Mutational analysis of a minibinder against a bdelloid family 31 glycosyl hydrolase domain protein

The target is a protein from bdelloid rotifers that contains a glycosyl hydrolase family 31 C-terminal domain, and the sequence used here may represent a single domain of it. The site is a largely hydrophobic surface of strands and loops. All structures and binding effects described below are computed, and none has been measured.

Target sequence: MQLSLRFPNDNNTLGIDQQFLIGSAILVSPNLVSVNRQRQTTTVHAYIPQDVWYQFPSGVKVQVAGIFTDLDAPLEKINVHVRGGFIIPMQIPGANLVMGRQNPFILLVAQSAAGNASGNLFWDDGDSIDSIETKTYNYFEFSLVSNALTIHAIVTNYKDSPMRLEIVRILGISKLVTSVTVNEKDYKNFSYNIADQILVVDGLDMNMLAQSSQTIAWTTTIN

Starting design, a 65-residue minibinder: SKRRKRAERMLRRILRRMARAARRGDPGIRPVPKPSPRIIVVDDSPEGQPFIRAIMKVLAVILLS

The two are predicted to dock like this:
């Protein structure tokens, strides 16, 4: 990830088509400032770097990257794209949009062109400044290789609150999914939509702290 | 839906704060050099993490709405 120059001093043009890269994997392309609000533009002129990208939340793969393009941004829509090759942990919000640290997790898995992905999660009490030094944290590595998502619990020294994985959403599966296993046991609560190429594995209620390695795997048609 | 629209408004407010932080030169939020001078990177440093966490909450609402 490149750390770059400070934003230049032309405030009138800098707010149009401003984009944000959140960590390595999430590109946000809003229309934050209208130069002419009377026209109320519905597009944003955005650069999508050369890589595999998926529209978010739809999961639709971007056809052409590495160029500037006009993205539709009606009303308050904000264009979000997820980079292939990354696994992004998220927490499910509560009924009133309140995020508690005990809320269950989602893994959003965006496949690279090769069908691989990786990610990680650091988790502590949320308050301590020295949790790394005292090792009072949990650390996970996630990998997708050969239709198998592996959750590796590398450090599990913080067990005061639950860490439950509820949903896995995998993008870019081009072949029809015929079965899913969780820790080598058949698992039936999944859906696959060939039109959007998304596999959703739902209702897992998986204790992420239960063992050092847990696997979600699937099979596809050969053709 | 109302829930998704509210989440997108919240995301817009967070992004405006990030743009202001980048103009001030705050650590953890930096522009990318050409050819894309308009991309601001929020890294996983201690200074960037609060913004990343806020954005992830909003994106989770958008995903599930």
């Amino acid at each position: 990830m490149q750390l770059s120059l400070r934003f230049p001093n032309d405030n009138n043009t800098l707010g149009i088509d401003q984009q944000f890269l959140i960590g390595s994997a999430i590109l946000v392309s809003p229309n934050l400032v209208s130069v002419n609000r009377q026209r109320q533009t519905t597009t944003v002129h955005a650069y999508i770097p050369q890589d595999v990208w998926y529209q978010f939340p739809s999961g639709v793969k971007v056809q052409v990257a590495g160029i500037f393009t006009d993205l539709d941004a009606p009303l308050e829509k904000i264009n979000v794209h997820v980079r292939g090759g990354f696994i992004i942990p998220m927490q499910i919000p509560g009924a009133n949009l309140v995020m508690g640290r005990q809320n269950p997790f989602i893994l959003l898995v965006a496949q690279s062109a090769a069908g691989n992905a990786s990610g990680n999660l650091f988790w502590d009490d949320g308050d301590s400044i020295d949790s790394i030094e005292t090792k009072t944290y949990n650390y996970f590595e996630f990998s997708l290789v050969s239709n198998a998502l592996t959750i590796h619990a590398i450090v599990t020294n913080y067990k005061d609150s639950p860490m439950r994985l509820e949903i896995v959403r995998i993008l870019g599966i081009s072949k029809l999914v015929t079965s899913v296993t969780v820790n080598e046991k058949d698992y039936k609560n999944f859906s696959y939509n060939i039109a959007d190429q998304i596999l959703v594995v739902d209702g897992l209620d998986m204790n992420m702290l239960a063992q050092s390695s847990q696997t979600i795997a699937w099979t596809t048609t050969i053709n | 839906s109302k829930r998704r629209k509210r989440a997108e408004r919240m995301l817009r407010r967070i992004l405006r704060r990030m743009a202001r932080a980048a103009r001030r030169g705050d650590p953890g939020i930096r522009p990318v050099p050409k050819p894309s001078p308009r991309i601001i990177v929020v890294d996983d440093s201690p200074e960037g993490q609060p913004f990343i966490r806020a954005i992830m909450k909003v994106l989770a609402v958008i995903l599930l709405s």

The binder's first helix lies over the target's F20, L32 and I78, its short strand pairs with the target's Q19 to G23, and its second helix covers the target's I22, F56 and M90. Each variant is made from, and compared with, the current lead, which is initially the starting design. Mutations always refer to the binder.

The first variant combines R12->H and L59->Y. R12 hydrogen bonds to the backbone of the target's N31 and E76 and rests on I78, while L59 sits against the target's I26, F56 and V80. The predicted effect is strongly negative, and no reliable binding mode emerges. Histidine may lack the reach of arginine, or tyrosine may crowd the hydrophobic patch.

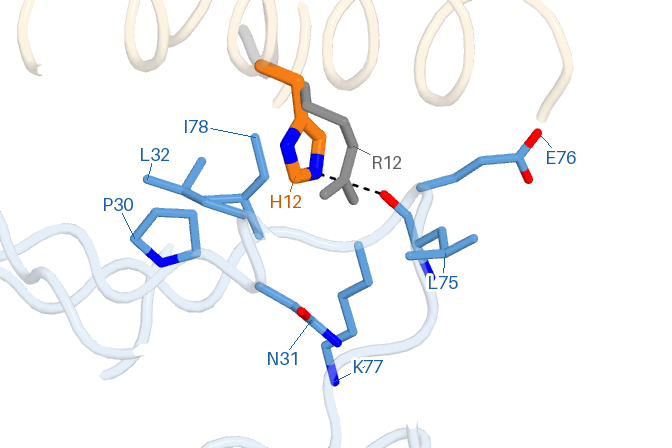
R12->H near the target's N31, E76 and I78, with the old side chain in gray, the new one in orange and target residues in blue. Each close-up shows one of several predicted models, with close polar atoms joined by dashes; only those that persist from model to model count as bonds in the text.

R3->N alters a residue that hydrogen bonds to the backbone of the target's G94, and the accompanying A60->L one that touches the target's M90. This variant underperforms badly in silico. N3 finds no lasting partner, while L60 spreads across the target's M90 to P93. Additional contacts evidently need not help, although crowding and the lost hydrogen bond cannot be separated as causes.

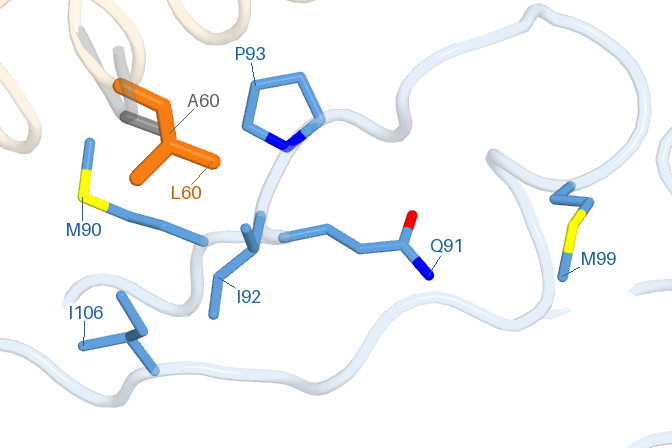
A60->L beside the target's M90, Q91, I92 and P93.

R53->I changes a second-helix residue with no persistent target contact. The modelled interface is about as good as before, and the mutation is not kept. Isoleucine also stays clear of the target, which probably explains the indifference.

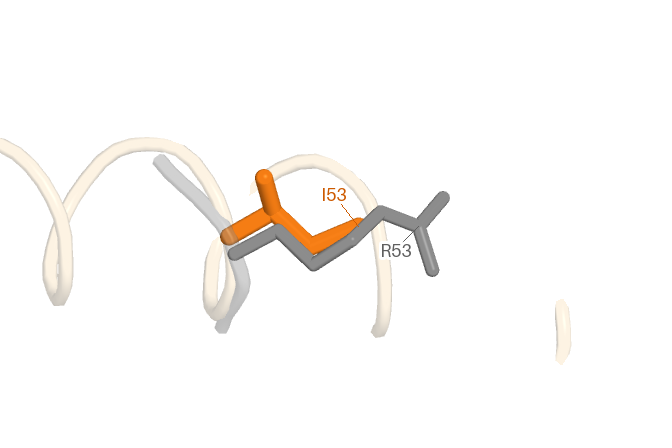
R53->I, with no target residue near enough to draw.

In the next variant, E8->I replaces a glutamate that grazes the target's E76, K77 and I78, and M56->L a methionine lying on the target's I26 and M90. The modelled interface improves, and this becomes the current lead. I8 settles against the target's E76 and I78, while L56 keeps M90 but not I26, and the binder's L15 leaves I78. Exchanging an acid near the target's E76 for a nonpolar side chain is plausibly favorable, but neither mutation is tested alone.

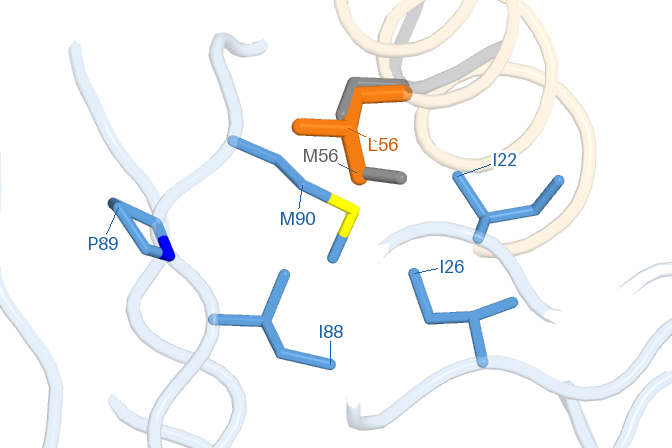
M56->L among the target's I22, I26, I88 and M90.

M18->N targets a first-helix methionine that rests on the target's F20. The variant is predicted to bind more weakly. Asparagine still touches F20, but the binder's R12 and L15 lose the target's I78 and L32, respectively. A short polar amide is presumably a poorer cover for an aromatic ring.

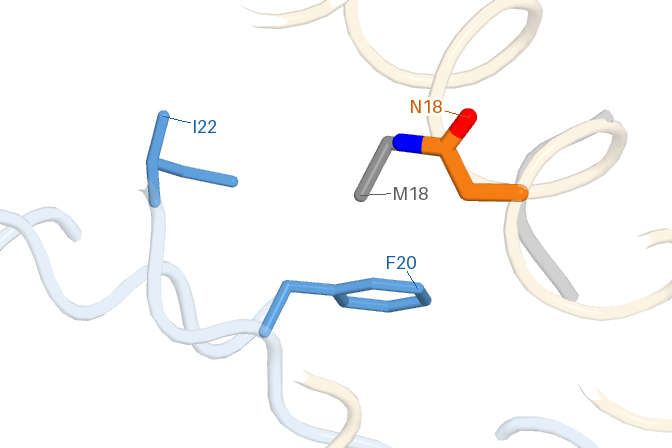
M18->N next to the target's F20 and I22.

P37->M, in a loop position without a regular target partner, is paired with I55->S, which removes an isoleucine lying against the target's I22. The modelled interface deteriorates sharply, leaving no dependable placement of the binder. Serine would give up hydrophobic packing, and losing proline may also loosen the loop.

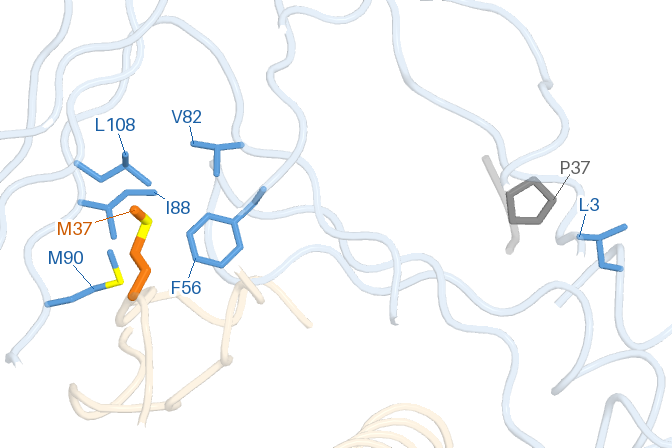
P37->M, with the variant laid onto the earlier design's pose, near the target's L3, F56, I88 and M90.

S36->D and L59->K introduce charges where the binder meets the target's Y47 and the target's I26, F56 and V80, respectively. The predicted effect is severely negative, and the complex cannot be modelled with confidence. Burying lysine among nonpolar residues is the likelier cost, though the aspartate may contribute.

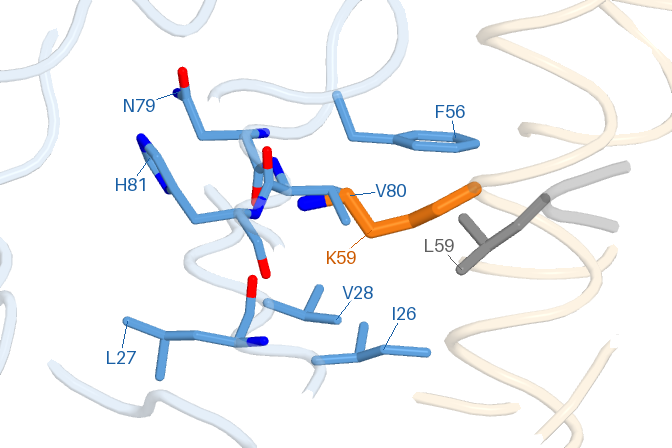
L59->K, with the variant laid onto the earlier design's pose, near the target's I26, F56 and V80.

I62->A shortens a side chain that covers the target's F56 and P57. In silico, the variant underperforms the current lead. Alanine no longer holds on to either residue, suggesting that this position needs enough bulk to reach their rings.

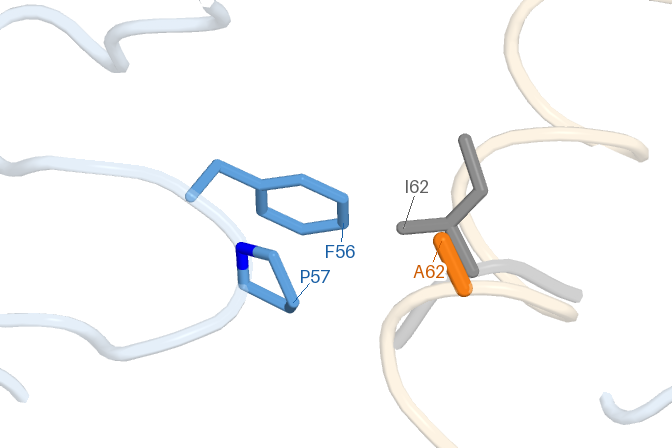
I62->A opposite the target's F56 and P57.

V41->F and I52->W enlarge residues that contact the target's L21 and I22, respectively. Weaker binding is predicted. Both contacts survive and F41 also reaches the target's G23, so the contacts alone do not explain the decline.

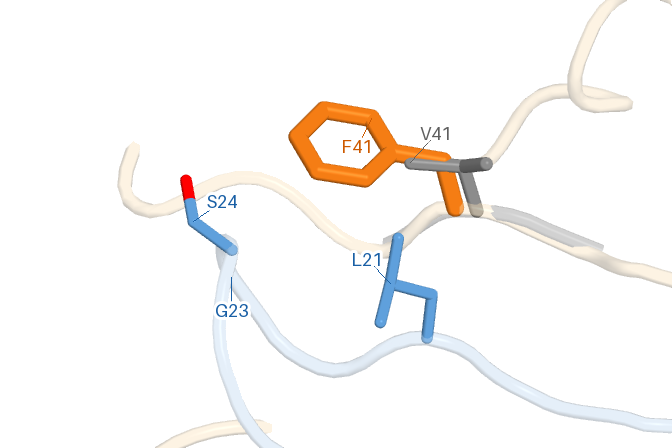
V41->F beside the target's L21, G23 and S24.

R3->V again replaces the hydrogen-bond donor to the target's G94, now together with L11->S at a contact with the target's I78. Here the modelled interface deteriorates greatly. The binder shifts position, V3 lies on the target's L97, and S11 only brushes I78. The first helix may have lost an anchor at either position.

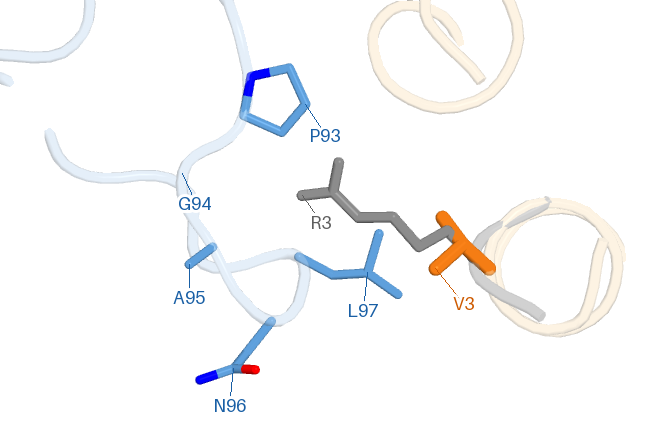
R3->V near the target's G94 and L97.

A further variant couples R3->E, at the same G94 contact, with L15->F, whose leucine nestles among the target's F20, V28, P30 and L32. The predicted effect is negative. E3 makes no stable contact, F15 exchanges the target's P30 for I78, and the binder's R6 and R12 release the target's L97 and I78. The ring may displace the helix, but the loss of R3 could equally be responsible.

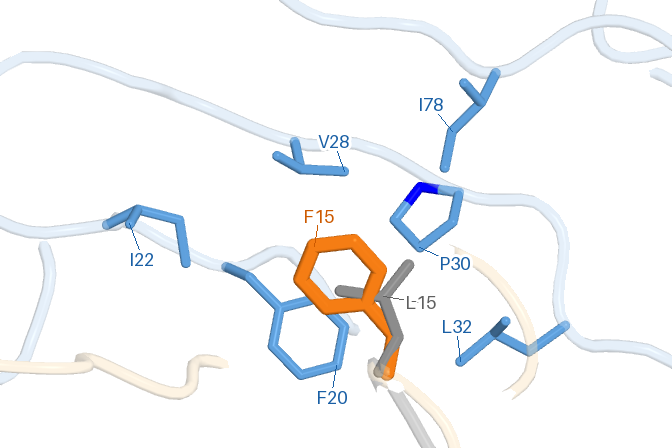
L15->F among the target's F20, V28, P30, L32 and I78.

L15->K places a charge in that same hollow, while I40->P alters a strand residue that touches the target's Q18 and F20 and forms backbone hydrogen bonds with Q19 and L21. The variant is predicted to bind far more weakly, with no credible bound arrangement. Either mutation could suffice, since lysine is costly to bury and proline lacks the amide hydrogen used in strand pairing.

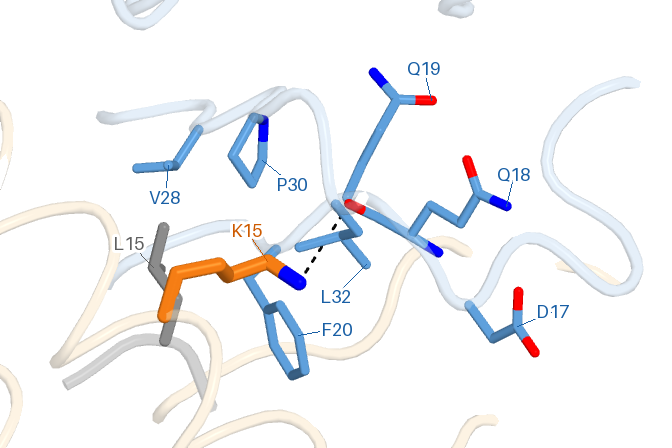
L15->K near the target's F20, V28, P30 and L32.

K57->R exchanges one basic residue for another against the target's M99. The predicted effect is essentially neutral, and the current lead stands. Arginine keeps the M99 contact, as might be expected of a similarly long side chain.

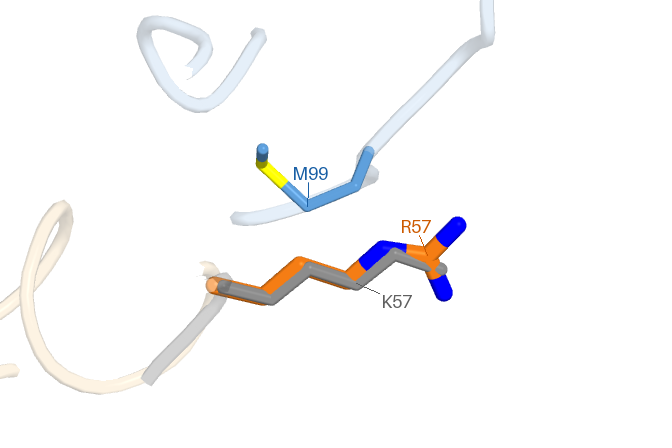
K57->R beside the target's M99.

V32->A and S36->G both trim the loop before the binder's strand, where V32 has no consistent target contact and S36 touches the target's Y47. This variant outperforms the current lead in silico and replaces it. Neither new residue engages the target, but the binder's I39 gains the target's F20, while its L15 and R38 lose L32 and D17. A more pliable loop may let the strand seat better, although the two contributions are unresolved.

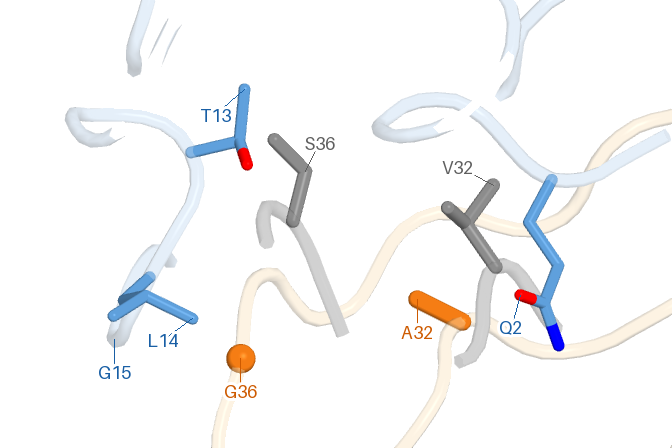
S36->G and V32->A, with the old binder laid onto the new pose, near the target's Q2, T13, L14 and G15.

D43->V changes a residue just beyond the strand that has no sustained contact with the target. The variant is predicted to bind more tightly and is adopted as the current lead. Valine makes no sustained contact either, so the gain has no direct explanation. Removing a charge, or adding a residue that favors extended backbone, may help indirectly.

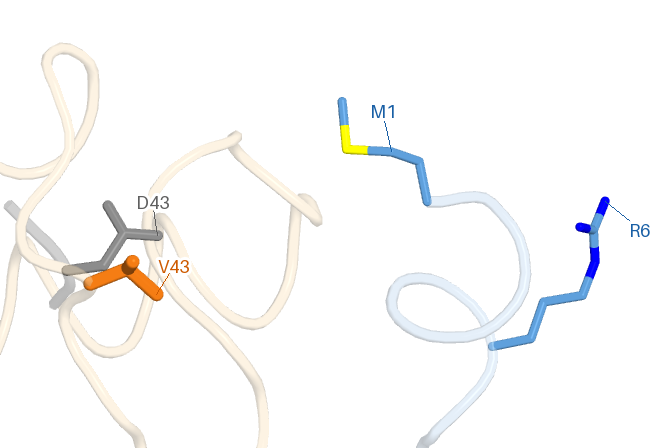
D43->V with the target's M1 and R6.

I55->V removes a single methyl group from a side chain resting on the target's I22. The predicted effect is negative and large. V55 still touches I22, but the binder's V42 no longer does, and backbone hydrogen bonding to the target's L21 passes from I40 and V42 to V41. The strand appears to slip in register, implying that I55 helps position it, which is also consistent with the earlier serine variant.

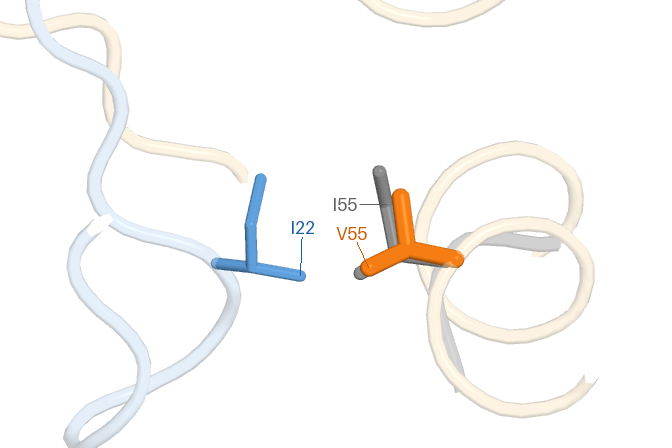
I55->V against the target's I22.

L63->D substitutes an acid for a leucine that contacts the target's F56, P57 and R169. The variant falls far behind the current lead in silico, and no trustworthy complex is obtained. Any attraction to R169 is probably outweighed by lost packing and the cost of stripping water from a carboxylate.

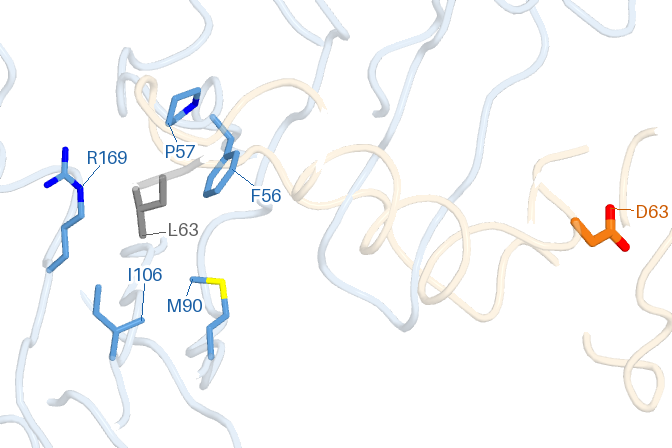
L63->D, with the variant laid onto the earlier design's pose, near the target's F56, P57 and R169.

The best design overall carries E8->I, V32->A, S36->G, D43->V and M56->L. Its interface is modelled with confidence, and it greatly outperforms the starting design in silico.

Final design: SKRRKRAIRMLRRILRRMARAARRGDPGIRPAPKPGPRIIVVVDSPEGQPFIRAILKVLAVILLS

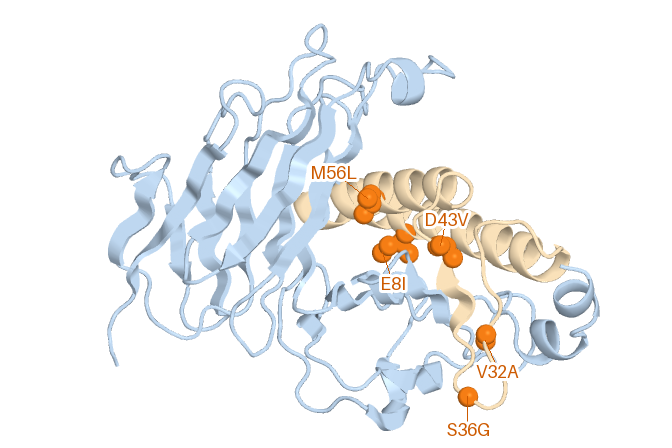
The whole final complex, with the target in pale blue, the binder in pale orange and side chains that differ from the start as orange spheres.

Taken together, the predictions favor a binder that pairs its strand, around positions 38 to 42, with the target's Q19 to G23 and flanks it with medium-sized nonpolar side chains. In the first helix, I8 and L11 cover the target's I78, L15 and M18 cover F20, and R12 supplies a long hydrogen-bond donor to the target's loop backbones. In the second, I52 and I55 rest on the target's I22, L56 and A60 on M90, and L59, I62 and L63 around F56. The clearest evidence, from single mutations, supports methionine at 18, isoleucine at 55 and 62, leucine at 63 and valine over aspartate at 43. Paired mutations more tentatively favor keeping R3 and placing small residues at 32 and 36, while positions 53 and 57 tolerate the changes tried. The predictions argue against charged, polar or shortened side chains on the hydrophobic contacts and, less certainly, against proline in the strand or bulkier residues at positions 15, 41, 52, 59 and 60.